# A nanobody against an Okeania murein L,D-transpeptidase

The starting design is a nanobody that sits on strands and adjoining loops of its target, a murein L,D-transpeptidase from an unclassified Okeania.

Target: MKTFLLLTNTGKLDYTGCNILKLEYVKDSEPVDSIHCCSGAPGRQFFRKGCDSWARSLEPLPEGQWYVDDIVWAGDTDVFDAYQIWSSGIGPVTIPLEYVGPEETDRSAIEIHIDWNSRYSPGTAGCIGIYSIEDMKKLVEWLRESDPRDLFVDWELGSCPISAE

Starting binder: QVQLVETGGGLVQPGGSLRLSCTASGIIFQVYHMNWVRQAPGKGLEWLSSISNEGERTTYADSVKGRFTISRDNAKNTLYLQMNSLQPDDTAVYFCARGVFVGGELEPDNWGQGTQVTVSS

The two are predicted to dock like this:
């Protein structure tokens, strides 16, 4: 049946000052599981539609529909290994996201990844940052179980301003 | 910024019909489970019906089963309740509500201001 991911704002803050977001796994219209995550940098927690969201803003990824691409593994195999990380410090997995709409956006290179070290890089530049390896394992299990390809990001915003030029 | 606006209420004779609408804005309507709930004068809230996000599943309270039909049009961000064979006991304010109705308790994330339905001879 139909499965998808839904991202919403809990309205609560984590210890770094980022909004705690809820990523839900939805099967047949029922939320069956969820994890907490973040997006954007501390002090840049401004939630936008695609039309209002600018490249390099360091704000959370924009509201809308996103395509969930294939899991990308840092290691040689599809095995969850916390010590297999890229030179960037990201890993052991990432899940690339592609904006679908309905707006337009300049935001690119957005993905879901573990946020290993808030000491050096609190929050993210816009990616969905998973707080723990345990939660990332849950996400990978959801993706392997039903291969949900739709992510809906709902910040409960109105229409884009007309003055977007 | 979430708004749910009910329309279609009014005065109707026993045995009559009404169709209620609920128009949603400020949400991605198609991803949410939706409900109809009513409140009769001096009474608590009564859950009536729920519909899944794409309309593939519907459930009804025993009091309205067979007389009421819930539906939705995701392209129009609109939820509907077709009410047939109305009786005076159906007199109430009718609300639409977003969320999953579990265990007989409604935890409203959002609901509208309601529309009055009065069934009177």
């Amino acid at each position: 049946m139909k499965t998808f991911l839904l991202l919403t704002n809990t309205g609560k803050l984590d210890y770094t000052g980022c909004n705690i977001l809820k990523l839900e796994y939805v099967k047949d219209s029922e939320p069956v599981d969820s994890i907490h995550c973040c997006s954007g940098a501390p002090g840049r927690q401004f939630f936008r539609k695609g039309c209002d969201s600018w490249a390099r803003s360091l704000e959370p990824l924009p509201e809308g529909q996103w395509y969930v691409d294939d899991i990308v593994w840092a290691g040689d195999t599809d095995v969850f290994d916390a010590y297999q990380i890229w030179s960037s410090g990201i890993g052991p997995v990432t899940i690339p996201l592609e904006y679908v709409g309905p707006e337009e956006t300049d935001r690119s290179a957005i993905e879901i990844h573990i946020d290993w070290n808030s000491r050096y890089s609190p929050g993210t530049a816009g990616c969905i940052g998973i707080y723990s390896i345990e939660d990332m394992k849950k996400l990978v299990e959801w993706l392997r179980e039903s291969d949900p390809r739709d992510l809906f990001v709902d910040w409960e915003l109105g229409s884009c301003p007309i003055s977007a030029e | 910024q979430v708004q749910l606006v009910e329309t279609g209420g009014g005065l109707v004779q026993p045995g009559g019909s009404l169709r209620l609408s609920c128009t949603a804005s400020g949400i991605i309507f198609q991803v949410y489970h939706m409900n109809w709930v009513r409140q009769a004068p001096g009474k608590g809230l009564e859950w009536l019906s729920s519909i899944s996000n794409e309309g593939e599943r519907t459930t009804y309270a025993d009091s309205v089963k067979g007389r009421f039909t819930i539906s939705r049009d995701n392209a129009k961000n609109t939820l509907y309740l077709q009410m047939n064979s109305l009786q005076p006991d159906d007199t109430a304010v009718y609300f639409c509500a977003r969320g999953v109705f579990v265990g007989g308790e409604l935890e409203p994330d959002n609901w509208g201001q309601g529309t009055q339905v009065t069934v009177s001879s």

All structures and binding effects here are computed, not measured. Numbering runs sequentially along each chain, without an antibody scheme.

The binder's CDR1 lays Ile28 and Val31 on a hydrophobic patch made of target Phe4, Leu6 and Phe152, while its Tyr32 hydrogen-bonds to target Asp154. CDR2 gathers around target Lys2 and Ser29, and Arg98 in CDR3 forms a salt bridge with target Glu156. Each mutant is compared with its parent, the best design so far.

## Mutant 1

Binder serine 52, which only grazes target Ser29, goes to asparagine. With this mutation, the binder is predicted to bind more avidly, and it becomes the parent. Asn52 rests against Ser29, and neighbouring CDR2 residues trade some polar contacts for others with target Met1, so the gain may involve the whole loop.

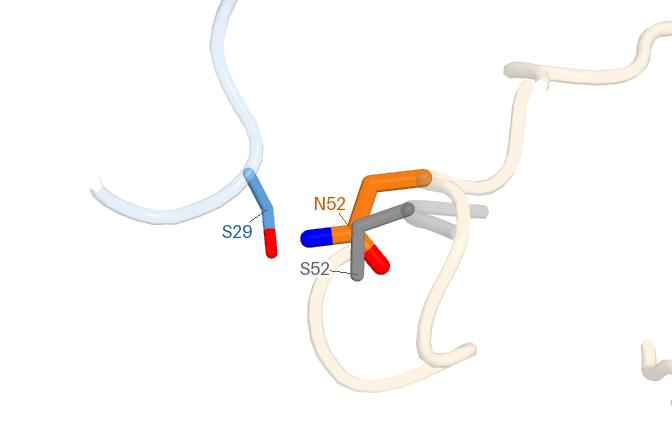
Serine 52 to asparagine beside target Ser29, with the old side chain gray, the new one orange and the target blue. Here and below, any dashes link polar atoms that lie close in one sampled model; some don't hold up in repeat predictions, and the text doesn't count them.

## Mutant 2

Binder histidine 33, hydrogen-bonded to the backbone of target Ser29, goes to tryptophan. The predicted effect is to strengthen binding, and the mutation is kept. Trp33 preserves that bond and also lies against Ser29, while binder Phe101 picks up target Glu30. The larger ring probably fills this space better.

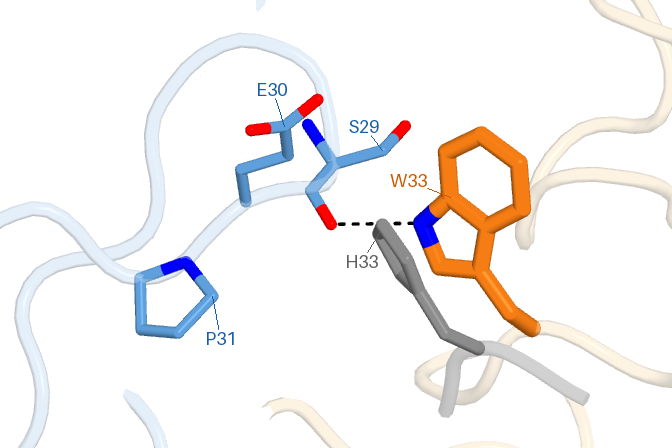
Histidine 33 to tryptophan, with target Ser29, Glu30 and Pro31.

## Mutant 3

Binder asparagine 53, which touches and hydrogen-bonds to target Ser29, goes to isoleucine. Predicted affinity is roughly maintained, and the parent stays. Ile53 leans on target Phe4 and Ser29, so hydrophobic contact may offset the lost bond.

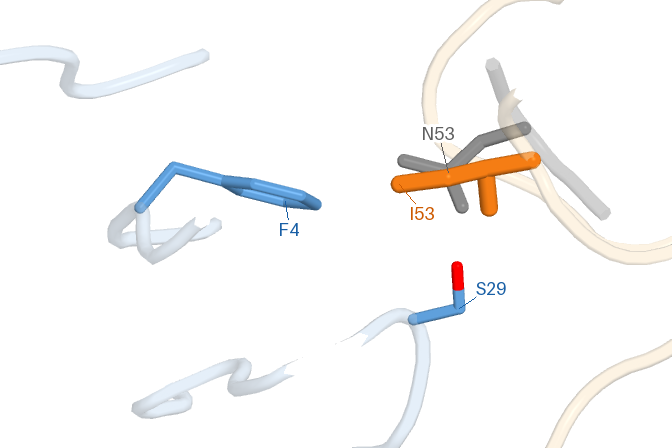
Asparagine 53 to isoleucine, with target Phe4 and Ser29.

## Mutant 4

Binder phenylalanine 101, lying against target Glu30 and Pro31, goes to threonine. The complex is expected to form less readily. Thr101 hydrogen-bonds to target Lys22 and Glu24, but binder Trp33 and Asn52 loosen their hold on target Ser29. The new bonds apparently cannot replace the ring's packing.

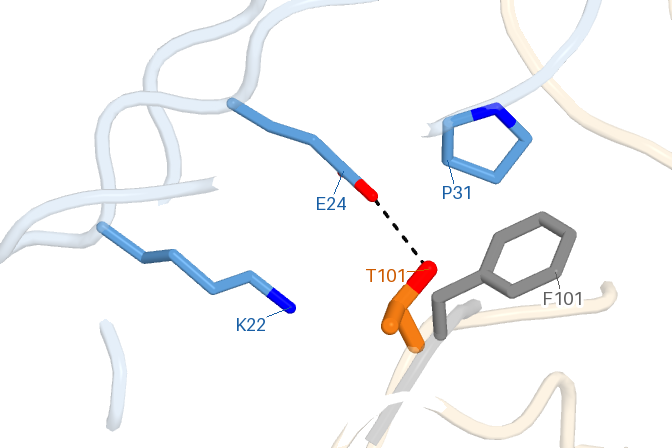
Phenylalanine 101 to threonine, with the parent laid onto the new pose near target Lys22, Glu24 and Pro31.

## Mutant 5

The binder takes isoleucine 27 to tyrosine, arginine 98 to lysine and phenylalanine 101 to threonine. The old residues respectively skim target Asp154 and Glu156, pair with Glu156, and cover Glu30 and Pro31. The modelled binder holds less avidly. Tyr27 stays peripheral, Lys98 keeps the salt bridge and Thr101 finds no lasting partner. Losing the ring likely contributes, given mutant 4.

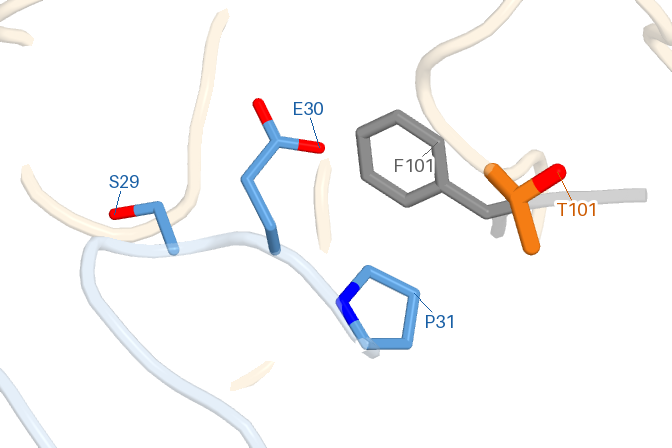
Phenylalanine 101 to threonine, with target Ser29, Glu30 and Pro31.

## Mutant 6

Binder tryptophan 33, packed and bonded against target Ser29, goes to serine. This greatly weakens predicted binding. Ser33 hardly reaches Ser29, and binder Phe101 leaves target Glu30 and Pro31, suggesting that the tryptophan also supports CDR3.

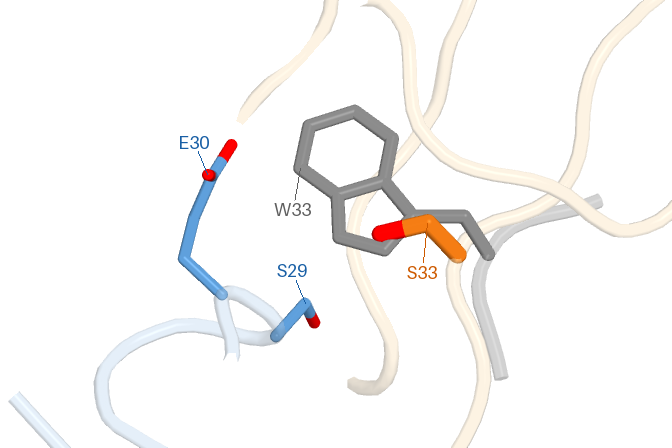
Tryptophan 33 to serine, with target Ser29 and Glu30.

## Mutant 7

The binder takes tyrosine 32 to asparagine, arginine 98 to leucine and phenylalanine 101 to isoleucine. The originals engage target Asp154, Glu156, and Glu30 with Pro31, respectively. Computed affinity is much worse. No reliable pose emerges, so the loss cannot be traced to particular contacts.

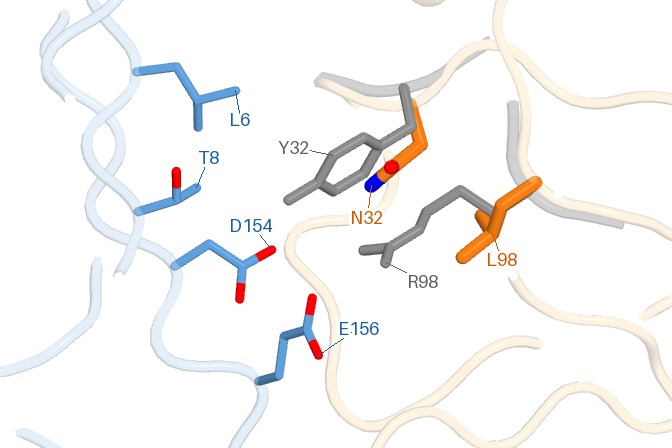
Tyrosine 32 to asparagine and arginine 98 to leucine, laid onto the parent's pose near target Asp154 and Glu156.

## Mutant 8

The binder takes isoleucine 28 to asparagine, glutamine 30 to isoleucine and arginine 57 to phenylalanine. Ile28 sits against target Gly64, Phe152 and Asp154, Gln30 touches Phe152, and Arg57 bonds to target Asp28 and Glu30. The complex is predicted to form far less readily. Its pose is uncertain, though a polar residue at 28 plausibly suits the hydrophobic patch poorly.

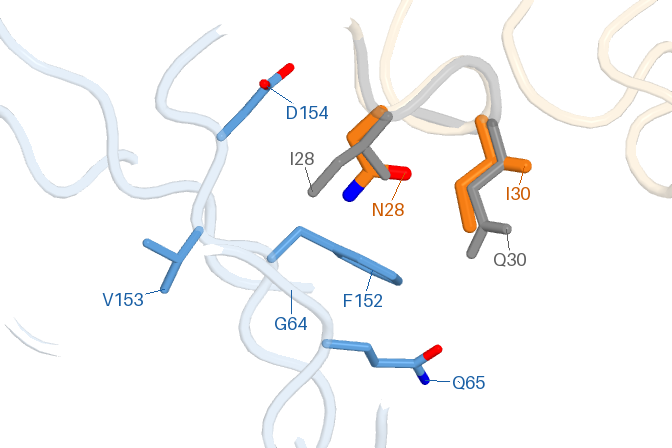
Isoleucine 28 to asparagine and glutamine 30 to isoleucine, laid onto the parent's pose near target Gly64, Phe152 and Asp154.

## Mutant 9

The binder takes glutamine 30 to isoleucine, glutamate 56 to aspartate and arginine 57 to lysine. Gln30 touches target Phe152, Glu56 has no stable partner, and Arg57 holds target Asp28 and Glu30. This mutant is expected to bind more avidly and becomes the parent.

Ile30 stays on Phe152, Asp56 forms a salt bridge with target Lys2, and Lys57 largely lets go. Binder Asn53 and Glu54 regain the backbone of target Met1. A better fit at the target's N-terminus may explain the gain, but no single mutation can be credited.

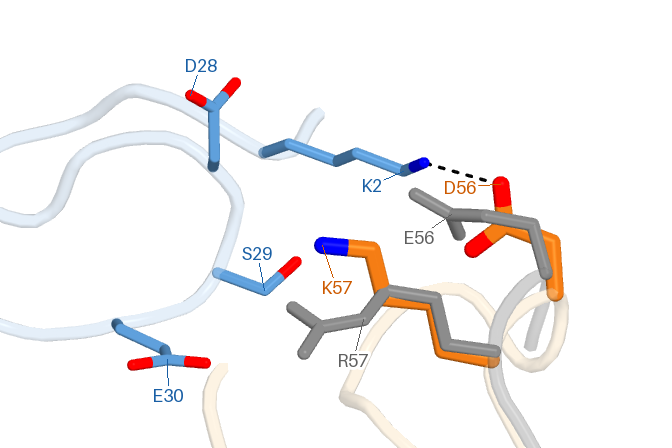
Arginine 57 to lysine and glutamate 56 to aspartate, with target Lys2, Asp28, Ser29 and Glu30.

## Mutant 10

Binder glycine 26, just brushing target Asp154, Glu156 and Leu157, goes to isoleucine. The computed effect is to weaken binding sharply. Ile26 finds no steady contact, binder Ile28 loses its backbone bond to Asp154, and binder Val31 leaves target Leu6. Glycine may permit a loop shape that larger residues disturb.

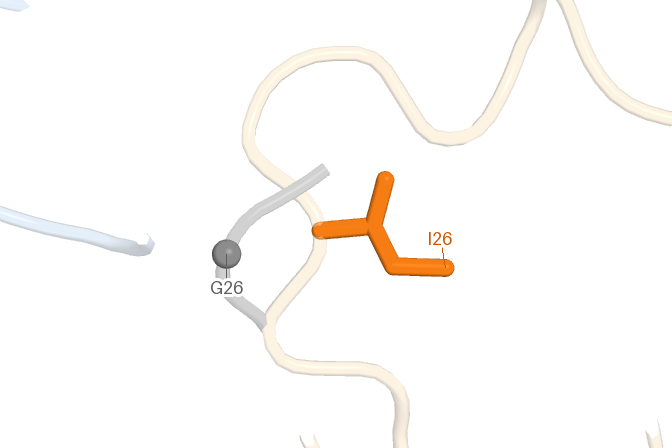
Glycine 26 to isoleucine, with the parent laid onto the new pose.

## Mutant 11

Binder asparagine 53, now hydrogen-bonded to target Met1 and Ser29, goes to proline. Predicted affinity worsens. Pro53 touches Ser29 without those bonds, and binder Glu54 also loses Met1. Since isoleucine was tolerated in an earlier parent, proline's constrained backbone may be the trouble.

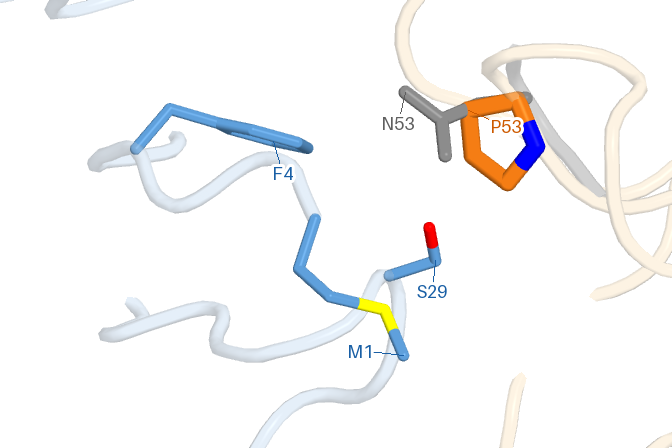
Asparagine 53 to proline, with target Met1, Phe4 and Ser29.

## Mutant 12

Binder tyrosine 32, which lies on and hydrogen-bonds to target Asp154, goes to isoleucine. The complex is expected to form far less readily. There is no dependable pose to inspect, but isoleucine lacks both the ring and the hydroxyl that presumably secure the aspartate.

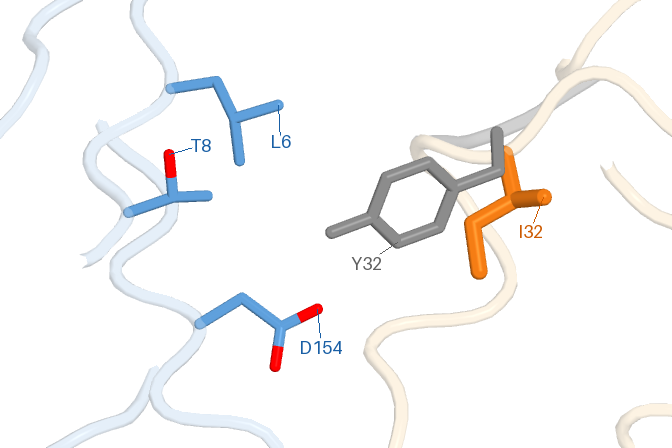
Tyrosine 32 to isoleucine, laid onto the parent's pose near target Leu6, Thr8 and Asp154.

## Mutant 13

The binder takes glycine 26 to asparagine, asparagine 52 to histidine and phenylalanine 101 to methionine. The originals respectively skirt the target around Leu157, bond to Ser29, and cover Glu30 and Pro31. The modelled binder holds far less avidly. Asn26 meets Leu157, His52 touches Ser29 without bonding, and Met101 retains only Pro31. Losing the glycine or the phenyl ring could each contribute.

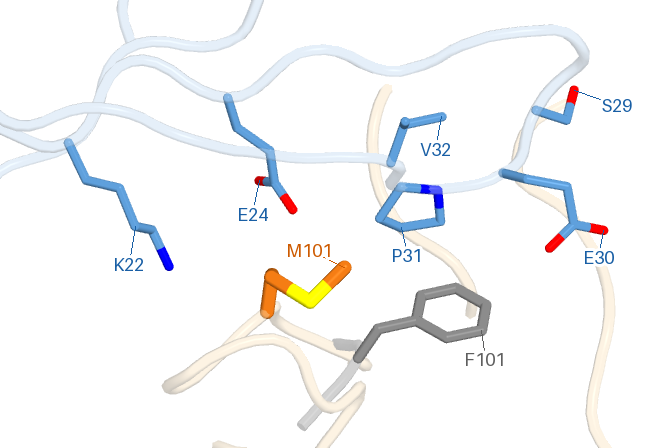
Phenylalanine 101 to methionine, with target residues including Glu30 and Pro31.

## Mutant 14

Binder asparagine 52, packed and bonded against target Ser29, returns to serine. This leaves predicted binding about as it is, and the parent keeps asparagine. Ser52 scarcely reaches Ser29, so the contacts do not explain the tie. Perhaps the mutations kept since mutant 1 make this position less important.

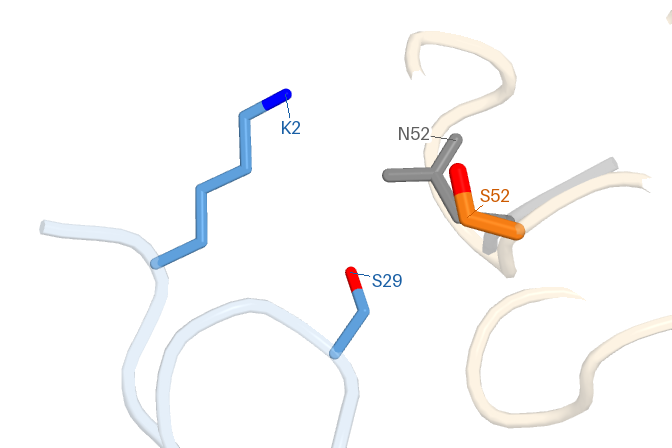
Asparagine 52 to serine, with target Lys2 and Ser29.

## Mutant 15

Binder tryptophan 33, now covering target Ser29 and Glu30, goes to asparagine. Computed affinity worsens. Asn33 keeps the hydrogen bond to the Ser29 backbone but loses the packing, which suggests that the ring's bulk matters too.

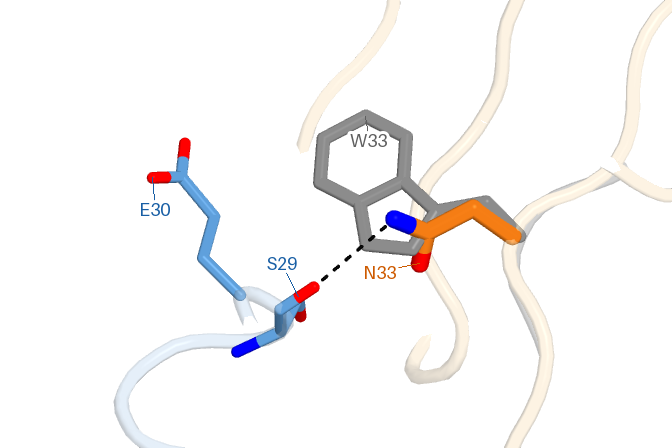
Tryptophan 33 to asparagine, with target Ser29 and Glu30.

## Mutant 16

The binder takes isoleucine 28 to phenylalanine, asparagine 53 to proline and glutamate 54 to leucine. Ile28 contacts target Gly64, Phe152 and Asp154, while the other two hold target Met1, Lys2 and Ser29. The complex is predicted to form much less readily. Phe28 reaches target Glu63 but loses the backbone bond to Asp154, and Pro53 and Leu54 merely touch Ser29 and Lys2. Both loops may pay for lost hydrogen bonds.

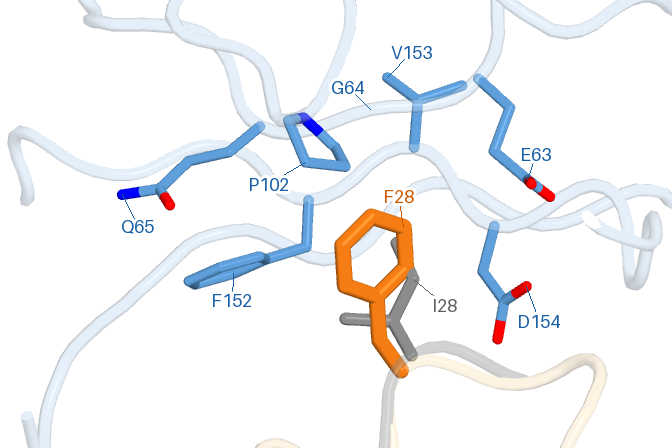
Isoleucine 28 to phenylalanine, with target Glu63, Gly64, Phe152 and Asp154.

## Mutant 17

Binder isoleucine 28, nestled against target Gly64, Phe152 and Asp154, goes to tyrosine. With this mutation, the binder is expected to bind far less avidly. Tyr28 adds contacts with target Glu63 and Pro102, yet the backbone bond to Asp154 disappears again. An aromatic ring probably pushes the main chain out of position.

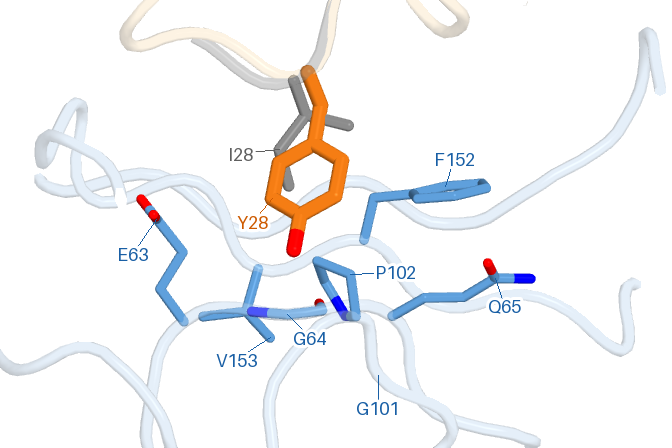
Isoleucine 28 to tyrosine, with target Glu63, Gly64, Pro102 and Phe152.

## What the target wants

The best design is mutant 9, predicted to bind far better than the start. It carries glutamine 30 to isoleucine, histidine 33 to tryptophan, serine 52 to asparagine, glutamate 56 to aspartate and arginine 57 to lysine.

Final binder: QVQLVETGGGLVQPGGSLRLSCTASGIIFIVYWMNWVRQAPGKGLEWLSSINNEGDKTTYADSVKGRFTISRDNAKNTLYLQMNSLQPDDTAVYFCARGVFVGGELEPDNWGQGTQVTVSS

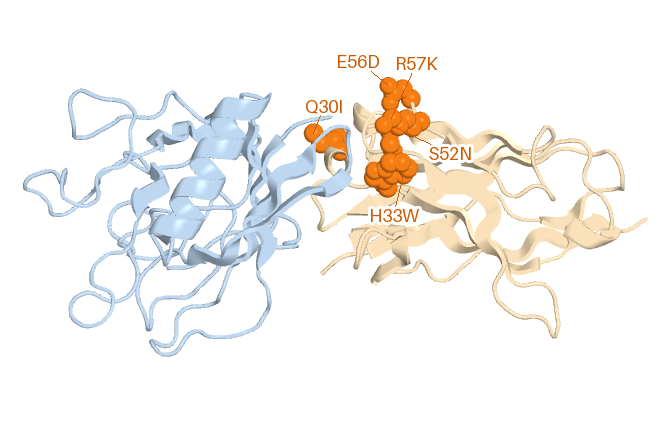
The final complex, with the target pale blue, the binder pale orange and side chains differing from the start as orange spheres.

The predictions favor a CDR1 with glycine at 26, aliphatic side chains at 28 and 31 against the patch around target Phe152, and tyrosine at 32 for target Asp154. They also favor large aromatics at binder positions 33 and 101, covering target Ser29 to Pro31. The best design pairs its Asp56 with target Lys2 and its Arg98 with target Glu156, although neither position is tested alone.

Binder positions 52 and 53 look more forgiving, apart from proline at 53. The changes to avoid are shrinking the binder's aromatics at 32, 33 or 101, and adding bulk at 26 or 28, where extra contact does not appear to make up for disturbing CDR1.